# Designing an antibody Fv against bacterial methionine–tRNA ligase

The target, bacterial methionine–tRNA ligase (residues written without a prefix): MAADETQVDISEFARLDLRTGTVLEAAAVEGSDKLVVMKIDIGGEVRQIVASIRASYAPESLAGKKTVVLANLKKALIRGVESHGMILAAGSPEGIVLLRPESDIDSGVRIR

The starting Fv (heavy chain H: and light chain L:, each numbered sequentially): VH: QVQLVQSGAEVKKPGASVKVSCKASGYTSTVYTAVWVRQAPGQGLEWMGDLHYDSGITFYSENFKGRVTMTRDTSTSTVYMELSSLRSEDTAVYYCARQEYQEPEFEHWGQGTLVTVSS VL: DIQMTQSPSSLSASVGDRVTITCQASQDIYYELSWYQQKPGKAPKLLIYYTKRLEDGVPSRFSGSGSGQDYTLTISSLQPEDFATYYCLQLYRRPHTFGQGTKLEIK

Modelled complex:
Amino acid sequence: MAADETQVDISEFARLDLRTGTVLEAAAVEGSDKLVVMKIDIGGEVRQIVASIRASYAPESLAGKKTVVLANLKKALIRGVESHGMILAAGSPEGIVLLRPESDIDSGVRIR
Amino acid sequence: QVQLVQSGAEVKKPGASVKVSCKASGYTSTVYTAVWVRQAPGQGLEWMGDLHYDSGITFYSENFKGRVTMTRDTSTSTVYMELSSLRSEDTAVYYCARQEYQEPEFEHWGQGTLVTVSS
Amino acid sequence: DIQMTQSPSSLSASVGDRVTITCQASQDIYYELSWYQQKPGKAPKLLIYYTKRLEDGVPSRFSGSGSGQDYTLTISSLQPEDFATYYCLQLYRRPHTFGQGTKLEIK
């Protein structure tokens, strides 16, 4: 997604349900060298989320990681796999870098 | 493996319209961006615009604004690009390409569709 | 709009040579730069994305580097099949823009 200089109101940001999460398990998506499917605890609920992070994160390295999750994203099919939500990440010269809480924190905490 | 198969070559007169199709096969995804790129004979590549497959939201290059329409048919896994008010300088190969979910690069390309505009 | 200026426009080199192609963006594009190879009569083929990540199936003699406005594609040991035209593409902001291309001829 390209950067856009269009401004938003704080109330527009408030529509996004951003939470902390914890990866419970992860696997490669069959037939893809880029996609990982994860089960993520977002506080009393577990979500299946697909992300294009395999180039930087081996699936077996993901369990236990804290994440930032957009929880109110519409469900999608990605290479035939259902995804409900999105983890946040940034690109860098070294690869994809996941966003995470700076300090240890419970899953399901709202991000403001 | 995703394969993108485009409709066949077209010959059009100036002032006509052309609608090029791009059918995806392989795996099923409901979120991705369909991209259209053209290349006039002996020239470089030109981004025409793109379409978010899930929502139908489009973005067009200003060079084609007002003459280009991009649509999709989710029941057939097909996207379309229609260019109206054709001119001879619209003679080109038109490619569809695809940005996969969370991947900015144009990983998959159709074979190209030659559109020739001549009197 | 972000303009991409690609250099050189064409070059000739021998098999085994090291070849360098550059793209300069008119503003920072924060690593969102990809490289494509196109042979006559064929669709472009992705080589490198996110500045330096090699697409699966692309030979390791291809590499990318850069940051900010300046980006480079390198072919470390040129092979006969590398005869093609090469394009950079910025994906930081719409409209997405290609460099004008570099035609590589192998002697």
């Amino acid at each position: 997604m390209a950067a856009d200089e269009t401004q938003v109101d704080i109330s527009e940001f408030a529509r996004l349900d951003l939470r902390t999460g914890t990866v419970l398990e992860a696997a490669a998506v069959e037939g893809s060298d880029k996609l990982v499917v994860m089960k993520i605890d977002i506080g009393g609920e577990v979500r299946q989320i697909v992300a294009s992070i395999r180039a930087s994160y081996a699936p077996e390295s993901l369990a236990g990681k804290k994440t930032v999750v957009l929880a109110n994203l519409k469900k999608a099919l990605i290479r035939g796999v259902e995804s409900h939500g999105m983890i946040l990440a940034a690109g860098s010269p070294e690869g994809i870098v996941l966003l995470r809480p700076e300090s240890d924190i419970d899953s399901g905490v709202r991000i403001r | 493996q995703v394969q993108l198969v485009q409709s066949g070559a077209e010959v059009k007169k100036p002032g006509a319209s052309v609608k090029v199709s791009c059918k995806a096969s392989g795996y099923t995804s409901t979120v991705y961006t369909a991209v259209w790129v053209r290349q006039a004979p002996g020239q470089g590549l030109e981004w025409m615009g793109d379409l978010h497959y899930d929502s139908g939201i489009t973005f067009y290059s200003e060079n084609f604004k007002g003459r280009v329409t991009m649509t999709r048919d989710t029941s057939t896994s097909t996207v379309y690009m229609e260019l109206s008010s054709l001119r001879s300088e619209d003679t080109a190969v038109y490619y569809c390409a695809r940005q996969e979910y969370q991947e900015p690069e144009f990983e998959h390309w159709g074979q190209g569709t030659l559109v020739t505009v001549s009197s | 709009d972000i303009q991409m200026t690609q250099s050189p426009s064409s070059l000739s080199a021998s098999v085994g040579d090291r070849v360098t192609i550059t793209c300069q963006a008119s503003q920072d594009i924060y690593y969102e730069l990809s490289w494509y190879q196109q042979k006559p009569g064929k669709a472009p083929k992705l080589l490198i994305y996110y500045t330096k990540r090699l697409e699966d199936g692309v030979p390791s003699r291809f590499s990318g580097s850069g940051s900010g406005q300046d980006y480079t594609l390198t072919i470390s040991s040129l092979q006969p099949e590398d005869f093609a035209t090469y394009y950079c593409l910025q994906l930081y902001r719409r409209p997405h823009t290609f460099g004008q291309g570099t035609k590589l001829e192998i002697k």

The structures and binding effects described here may be plausible, but all are computed and none is measured.

## The heavy-chain loops and their light-chain neighbours

Q: Does changing H:Tyr27 to Lys and H:Tyr101 to Ala gain or lose affinity relative to the starting design?

A: It is predicted to lose affinity. In CDR-H1, H:Tyr27 rests against Arg79 and hydrogen-bonds to it, while Lys keeps only the touch and brings a like charge. In CDR-H3, Ala is too short to reach Ile78 as H:Tyr101 does. Either loss could matter, and the start remains the running best.

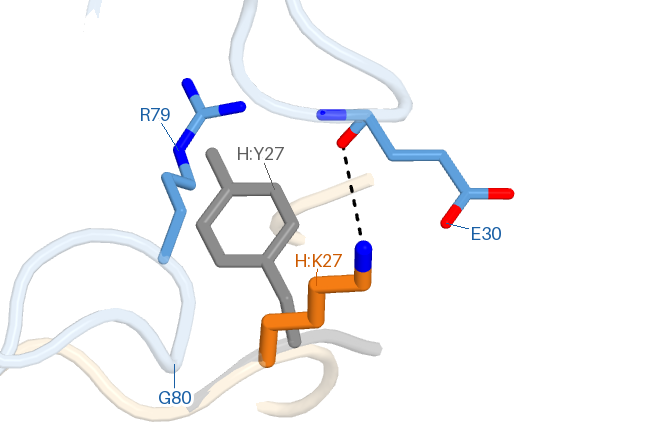
H:Tyr27 to Lys near Arg79 and Gly80, with the old side chain gray, the new one orange and target residues blue. These views use one predicted model apiece and draw its polar contacts as dashes; the description keeps to bonds found in a majority of the models.

Q: Is it worth changing H:Glu103 to Asp and L:Asp56 to Arg?

A: Probably, yes: a gain in binding is predicted, and both changes enter the running best. The shorter H:Asp103 keeps the hydrogen bond to Ser52 but gives up the salt bridge to Lys34. In CDR-L2, Arg replaces a like-charge encounter with Asp33 by a salt bridge. That reversal is the likelier source of the gain, though neither change is tested alone.

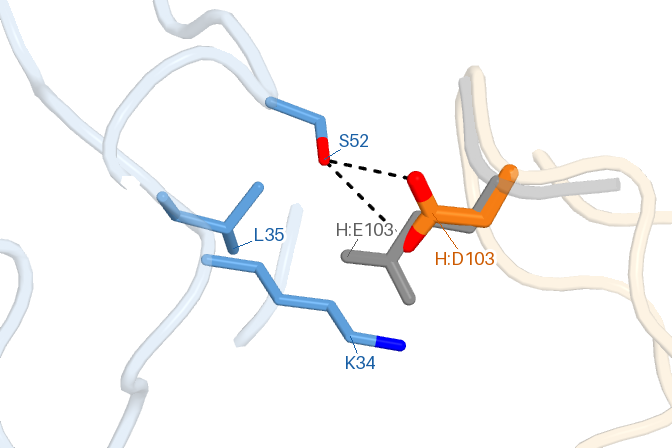
H:Glu103 to Asp beside Lys34 and Ser52.

Q: What do H:Gln102 to Met and H:Glu105 to Asp do to the strength of the complex?

A: They weaken it greatly in the prediction. Met cannot reproduce the hydrogen bond from H:Gln102 to the Ser52 backbone and only grazes Met86. H:Asp105 loses the salt bridge to Lys34. Beyond these CDR-H3 positions, H:Thr28 loses its backbone bonds to Arg79 and Gly80.

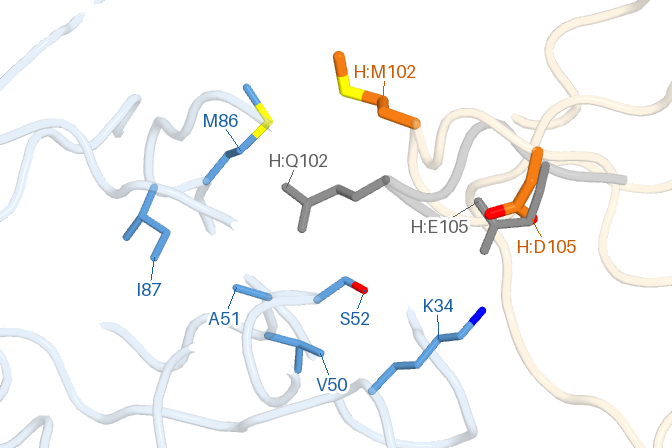
H:Gln102 to Met and H:Glu105 to Asp, with Lys34, Ser52 and Met86.

Q: Does the mutant with H:Ser29 to Arg and H:Phe59 to Met gain or lose affinity against the running best?

A: Its predicted affinity falls sharply. H:Ser29 hydrogen-bonds to the Arg79 backbone, whereas Arg lies against Leu77. New contacts appear, including H:Met59 in CDR-H2 with Ala3, but H:Thr28 and H:Thr30 lose their backbone pairing with the target. A bulky residue at H:29 may push this stretch out of register.

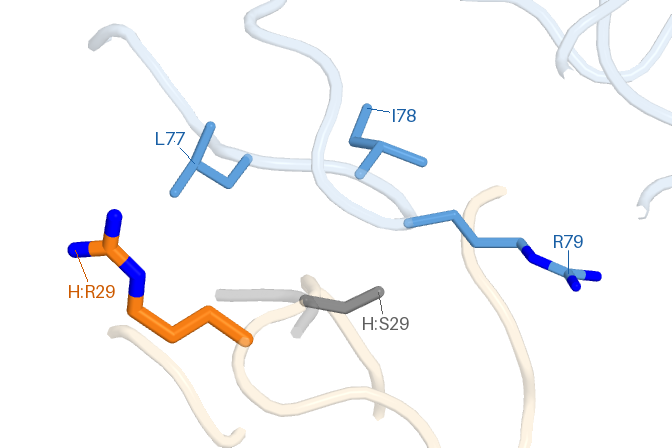
H:Ser29 to Arg next to Leu77, Ile78 and Arg79.

Q: Would H:Phe59 to Tyr with H:Gln102 to Gly be worthwhile?

A: Probably not, as binding is predicted to fall steeply. Neither ring at H:59 makes lasting contact with the target. Gly removes the H:Gln102 bond to the Ser52 backbone and may loosen the loop. H:Asp103 gains a salt bridge to Lys34, evidently without making up the loss.

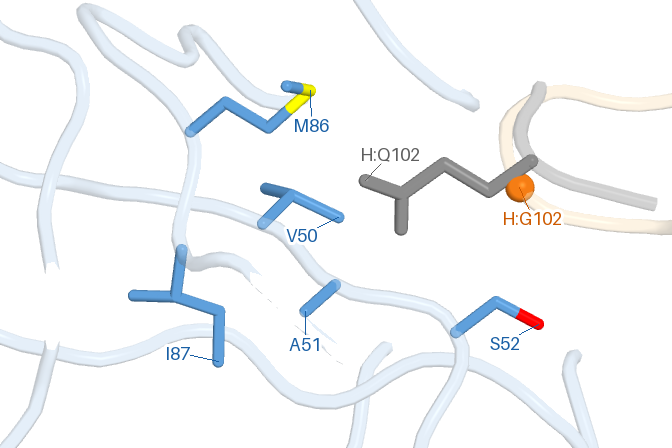
H:Gln102 to Gly near Ala51, Ser52 and Met86.

## The light chain along Ser92 to Ile96

Q: How do L:Tyr31 to Ile and L:Arg53 to Asp affect the strength of the complex?

A: The modelled complex is much weaker. In CDR-L1, Ile keeps the contact with Pro93 and adds Ser92 and Gly95. In CDR-L2, however, Asp no longer lies against Gly95 as Arg does, and neighbouring L:Lys52 loses both Pro93 and its salt bridge to Glu94. An acid may be unwelcome so near Glu94.

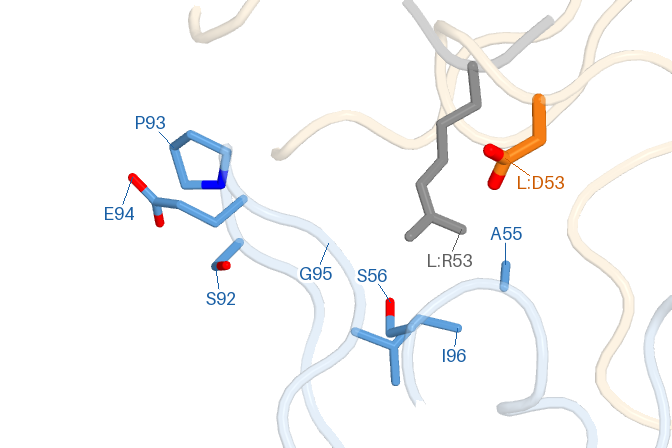
L:Arg53 to Asp beside Ala55, Glu94 and Gly95.

Q: Is affinity gained or lost with L:Tyr49 to Glu and L:Arg53 to Asp?

A: A loss is predicted. The framework residue L:Tyr49 only brushes Lys34 here, and Glu forms a salt bridge with it. But L:Asp53 has no stable partner, and the bridge from L:Lys52 to Glu94 disappears again. That repeated loss casts suspicion on Asp at L:53.

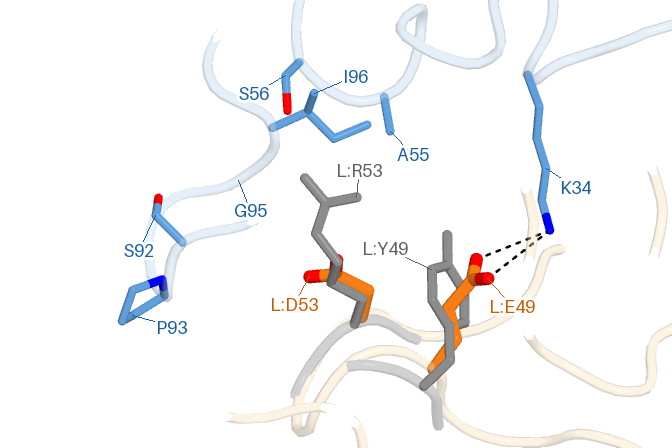
L:Tyr49 to Glu and L:Arg53 to Asp, with Lys34, Pro93 and Gly95.

## The heavy chain along Leu77 to Gly80

Q: Are H:Tyr101 to Leu and H:His108 to Asp worth making?

A: Probably not; a large drop in binding is expected. Leu still touches Ile78, but H:Val31 loses its own contact there and H:Gln102 loses its bond to Ser52. The ring at H:101 may help position its neighbours. H:108 stays clear of the target with either residue, so any effect of that CDR-H3 change is presumably indirect.

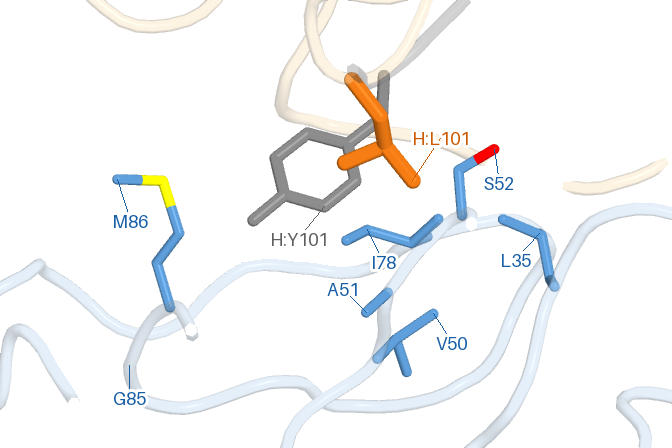
H:Tyr101 to Leu among Val50, Ile78 and Met86.

Q: What do H:Thr28 to Leu and L:Glu55 to Arg do to the complex's strength?

A: Nothing notable is predicted, and neither change is kept from this mutant. H:Leu28 preserves the backbone bonds to Arg79 and Gly80 and adds a nonpolar contact with Leu77. In CDR-L2, Arg forfeits the L:Glu55 salt bridge to Lys34, while H:Asp103 picks one up. Gains and losses may cancel.

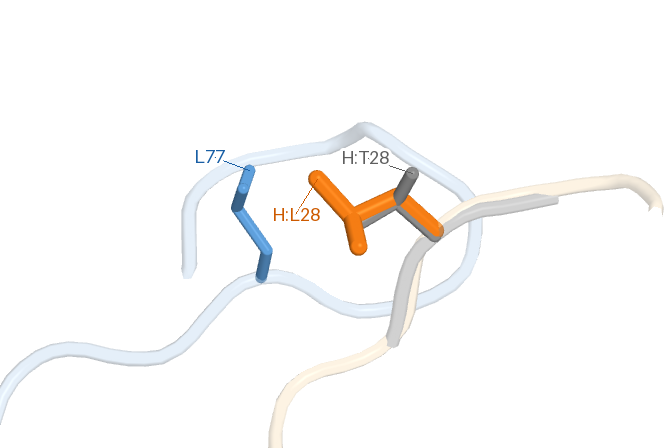
H:Thr28 to Leu beside Leu77.

Q: Does combining H:Tyr27 to Phe with H:Thr28 to Leu gain or lose affinity?

A: It gains predicted affinity, and both changes join the running best. Phe makes only glancing contact with Arg79 and Gly80, but H:Leu28 now nestles against both while keeping its backbone bonds. A larger nonpolar side chain may usefully cover those bonds, although the credit cannot be divided between the two changes.

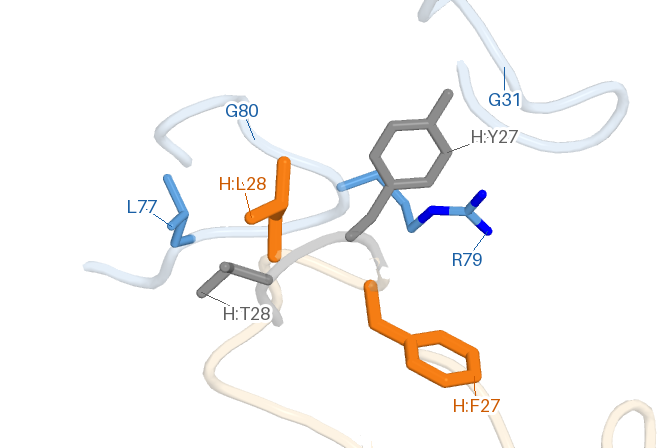
H:Tyr27 to Phe and H:Thr28 to Leu, with Leu77, Arg79 and Gly80.

## CDR-H3 around Asp33 and Lys34

Q: Is H:Glu107 to Lys with L:Arg56 to His worth a try?

A: Probably not, since binding is predicted to fall. Lys replaces a salt bridge to Lys34 with two positive charges side by side. His, shorter than Arg and mostly neutral, scarcely reaches Asp33. Both changes plausibly spoil the charge match with this target loop.

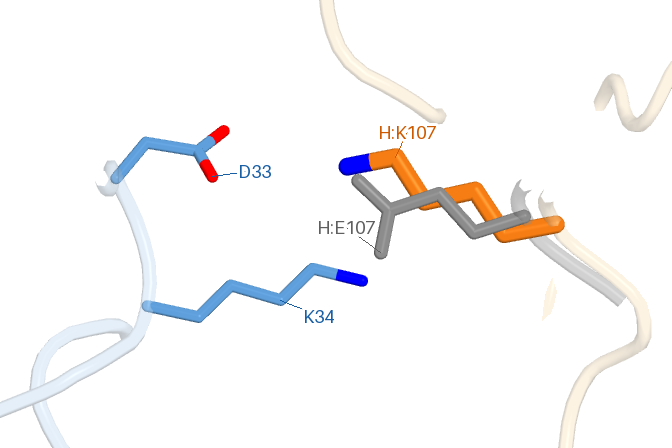
H:Glu107 to Lys facing Asp33 and Lys34.

Q: What happens to the strength of the complex with H:Phe59 to Leu and H:Glu105 to Asp?

A: The predicted strength hardly moves, so the running best stands. H:59 remains away from the target. H:Asp105 keeps the salt bridge to Lys34 this time, and H:Asp103 adds another. The shorter acid can therefore be tolerated, which points toward H:Gln102 to Met as the main problem in the earlier pairing.

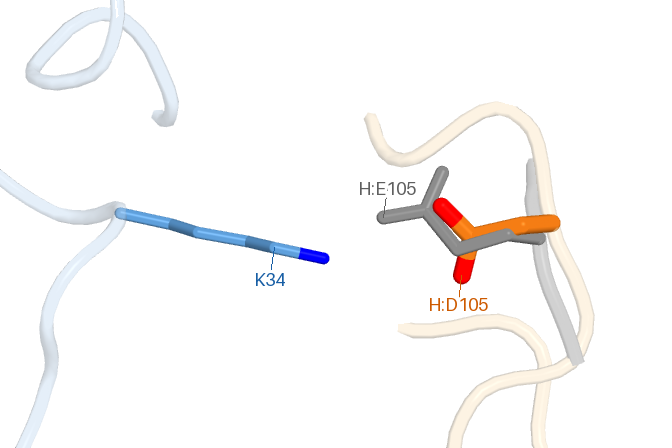
H:Glu105 to Asp near Lys34.

Q: Does affinity rise or fall with H:Tyr101 to Phe and H:Glu105 to Asp?

A: It is predicted to fall. Phe keeps the Ile78 contact, but H:Asp105 slips out of its salt bridge and H:Thr30 loses its packing against Leu77. Since H:Asp105 is tolerated in the previous mutant, the missing tyrosine hydroxyl may matter, though no contact shows why.

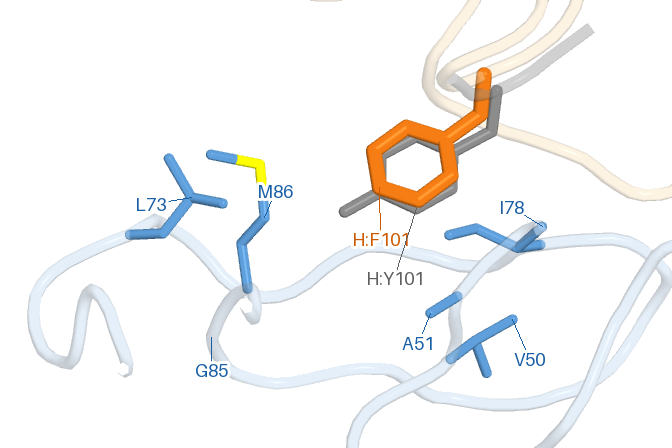
H:Tyr101 to Phe near Val50, Ile78 and Met86.

## CDR-H1 at Leu77

Q: Would H:Thr30 to Ile and H:Glu107 to Tyr pay off?

A: Probably not, with far weaker binding predicted. H:Thr30 holds Leu77 through backbone pairing, a further hydrogen bond and close packing. Ile is also branched but lacks the hydroxyl, and it keeps only a faint touch. H:Leu28 and H:Ser29 lose their hydrogen bonds too, and H:Tyr107 gives up the bridge to Lys34.

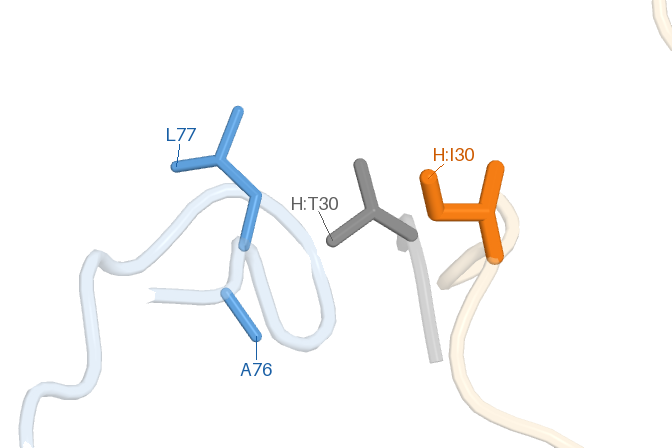
H:Thr30 to Ile beside Ala76 and Leu77.

Q: What effect do H:Thr30 to Tyr and L:Arg93 to Val have on the complex's strength?

A: They weaken the modelled complex severely. Tyr loses the hydrogen bonds to Leu77, and H:Ser29 loses its bond to Arg79. In CDR-L3, L:Arg93 has no lasting contact in this comparison, and Val merely skims Ala3. Both replacements at H:30 suggest that a small hydroxyl-bearing residue fits best against the target backbone.

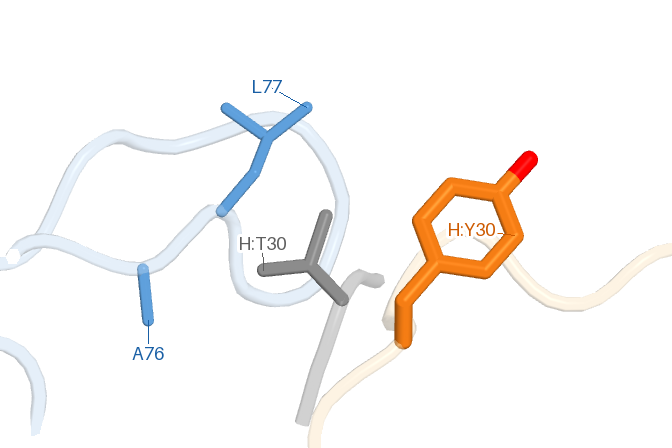
H:Thr30 to Tyr beside Ala76 and Leu77.

## The light chain at Lys34, Pro93 and Gly95

Q: Does the mutant with H:Glu107 to Asp and L:Arg53 to Gln lose or gain affinity?

A: It loses a great deal of predicted affinity. H:Asp107 retains the salt bridge to Lys34. L:Gln53 trades the arginine's hydrogen bond to Ser56 and its contact with Gly95 for a bond to the Pro93 backbone. Leaving Gly95 may be the cost, though packing in CDR-H1 also shifts.

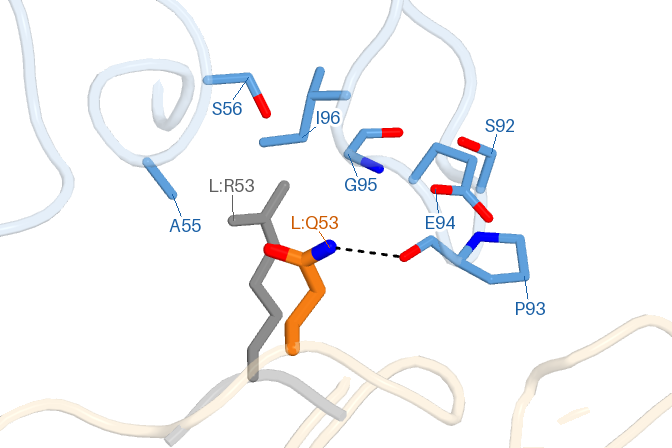
L:Arg53 to Gln among Ser56, Pro93 and Gly95.

Q: Is it worth changing L:Tyr30 to Gly and L:Arg53 to Met?

A: Probably, yes. Binding is predicted to improve, and both changes pass into the running best. Met gives up the Ser56 bond but stays against Gly95, which Asp and Gln do not. A long aliphatic stretch thus seems more useful here than positive charge. L:30, in CDR-L1, has no settled target contact before or after, so the contacts cannot reveal its share.

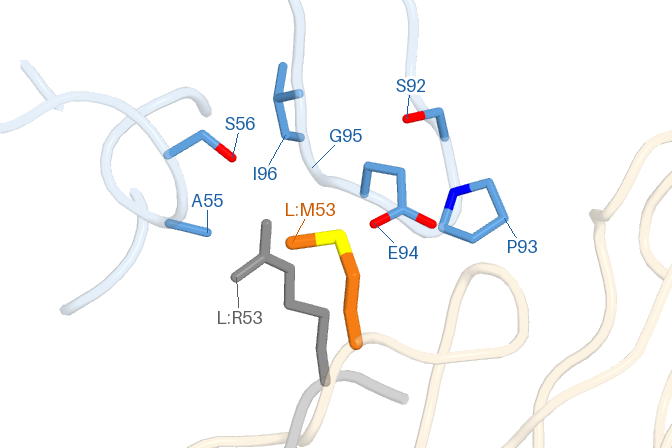
L:Arg53 to Met among Ser56, Pro93 and Gly95.

Q: What do L:Tyr31 to Glu and L:Tyr49 to Lys do to the strength of the complex?

A: A major weakening is predicted. L:Glu31 still touches Pro93, but with a charged chain in place of a ring. L:Lys49 puts a positive charge beside Lys34, where Tyr supplies packing, and L:Glu55 loses its bridge to that lysine. New bridges from H:Asp103 to Lys34 and L:Arg56 to Asp33 apparently fail to compensate.

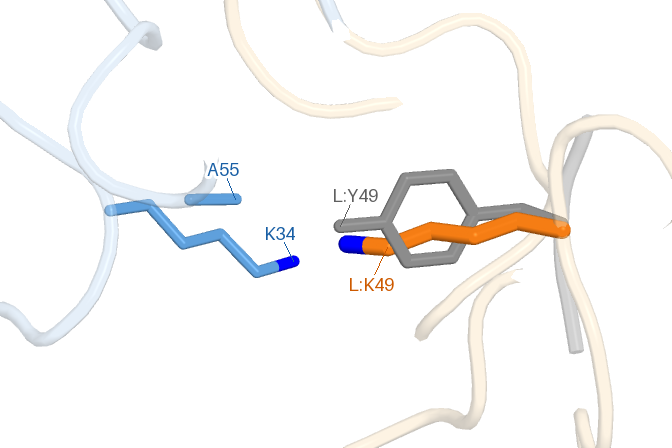
L:Tyr49 to Lys near Lys34 and Ala55.

## The whole interface

The best design overall carries H:Phe27, H:Leu28, H:Asp103, L:Gly30, L:Met53 and L:Arg56. It is predicted to bind far better than the start, with a confidently modelled interface.

Its sequence: VH: QVQLVQSGAEVKKPGASVKVSCKASGFLSTVYTAVWVRQAPGQGLEWMGDLHYDSGITFYSENFKGRVTMTRDTSTSTVYMELSSLRSEDTAVYYCARQEYQDPEFEHWGQGTLVTVSS VL: DIQMTQSPSSLSASVGDRVTITCQASQDIGYELSWYQQKPGKAPKLLIYYTKMLERGVPSRFSGSGSGQDYTLTISSLQPEDFATYYCLQLYRRPHTFGQGTKLEIK

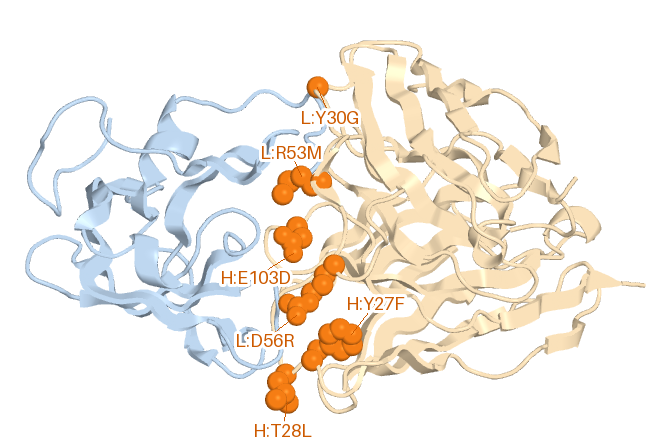
The final complex, with the target pale blue, the binder pale orange and side chains that differ from the start as orange spheres.

## What the target wants

Because the changes come in pairs, preferences at single positions are inferences. Along Leu77 to Gly80, the predictions favor intact backbone pairing with CDR-H1: Phe and Leu at H:27 and H:28, followed by the small hydroxyl residues H:Ser29 and H:Thr30. H:Val31 and H:Tyr101 cover Ile78, while H:Gln102 and H:Asp103 hydrogen-bond to Ser52.

Around Lys34, they favor acids at H:105, H:107 and L:55, with Glu the safer choice, alongside the ring of L:Tyr49. Neighbouring Asp33 suits Arg at L:56. From Gly91 to Gly95, they favor close packing by L:Tyr31, L:Tyr50, L:Thr51 and L:Met53, with L:Lys52 pairing with Glu94. L:Arg93 adds a salt bridge to Glu5 in the final model.

The predictions argue against bulk at H:29 or H:30, replacing H:Tyr101 or H:Gln102, Asp or Gln at L:53, and lysines facing Lys34. An extra salt bridge is no guarantee of better predicted binding, particularly when hydrogen bonds to the target backbone are lost.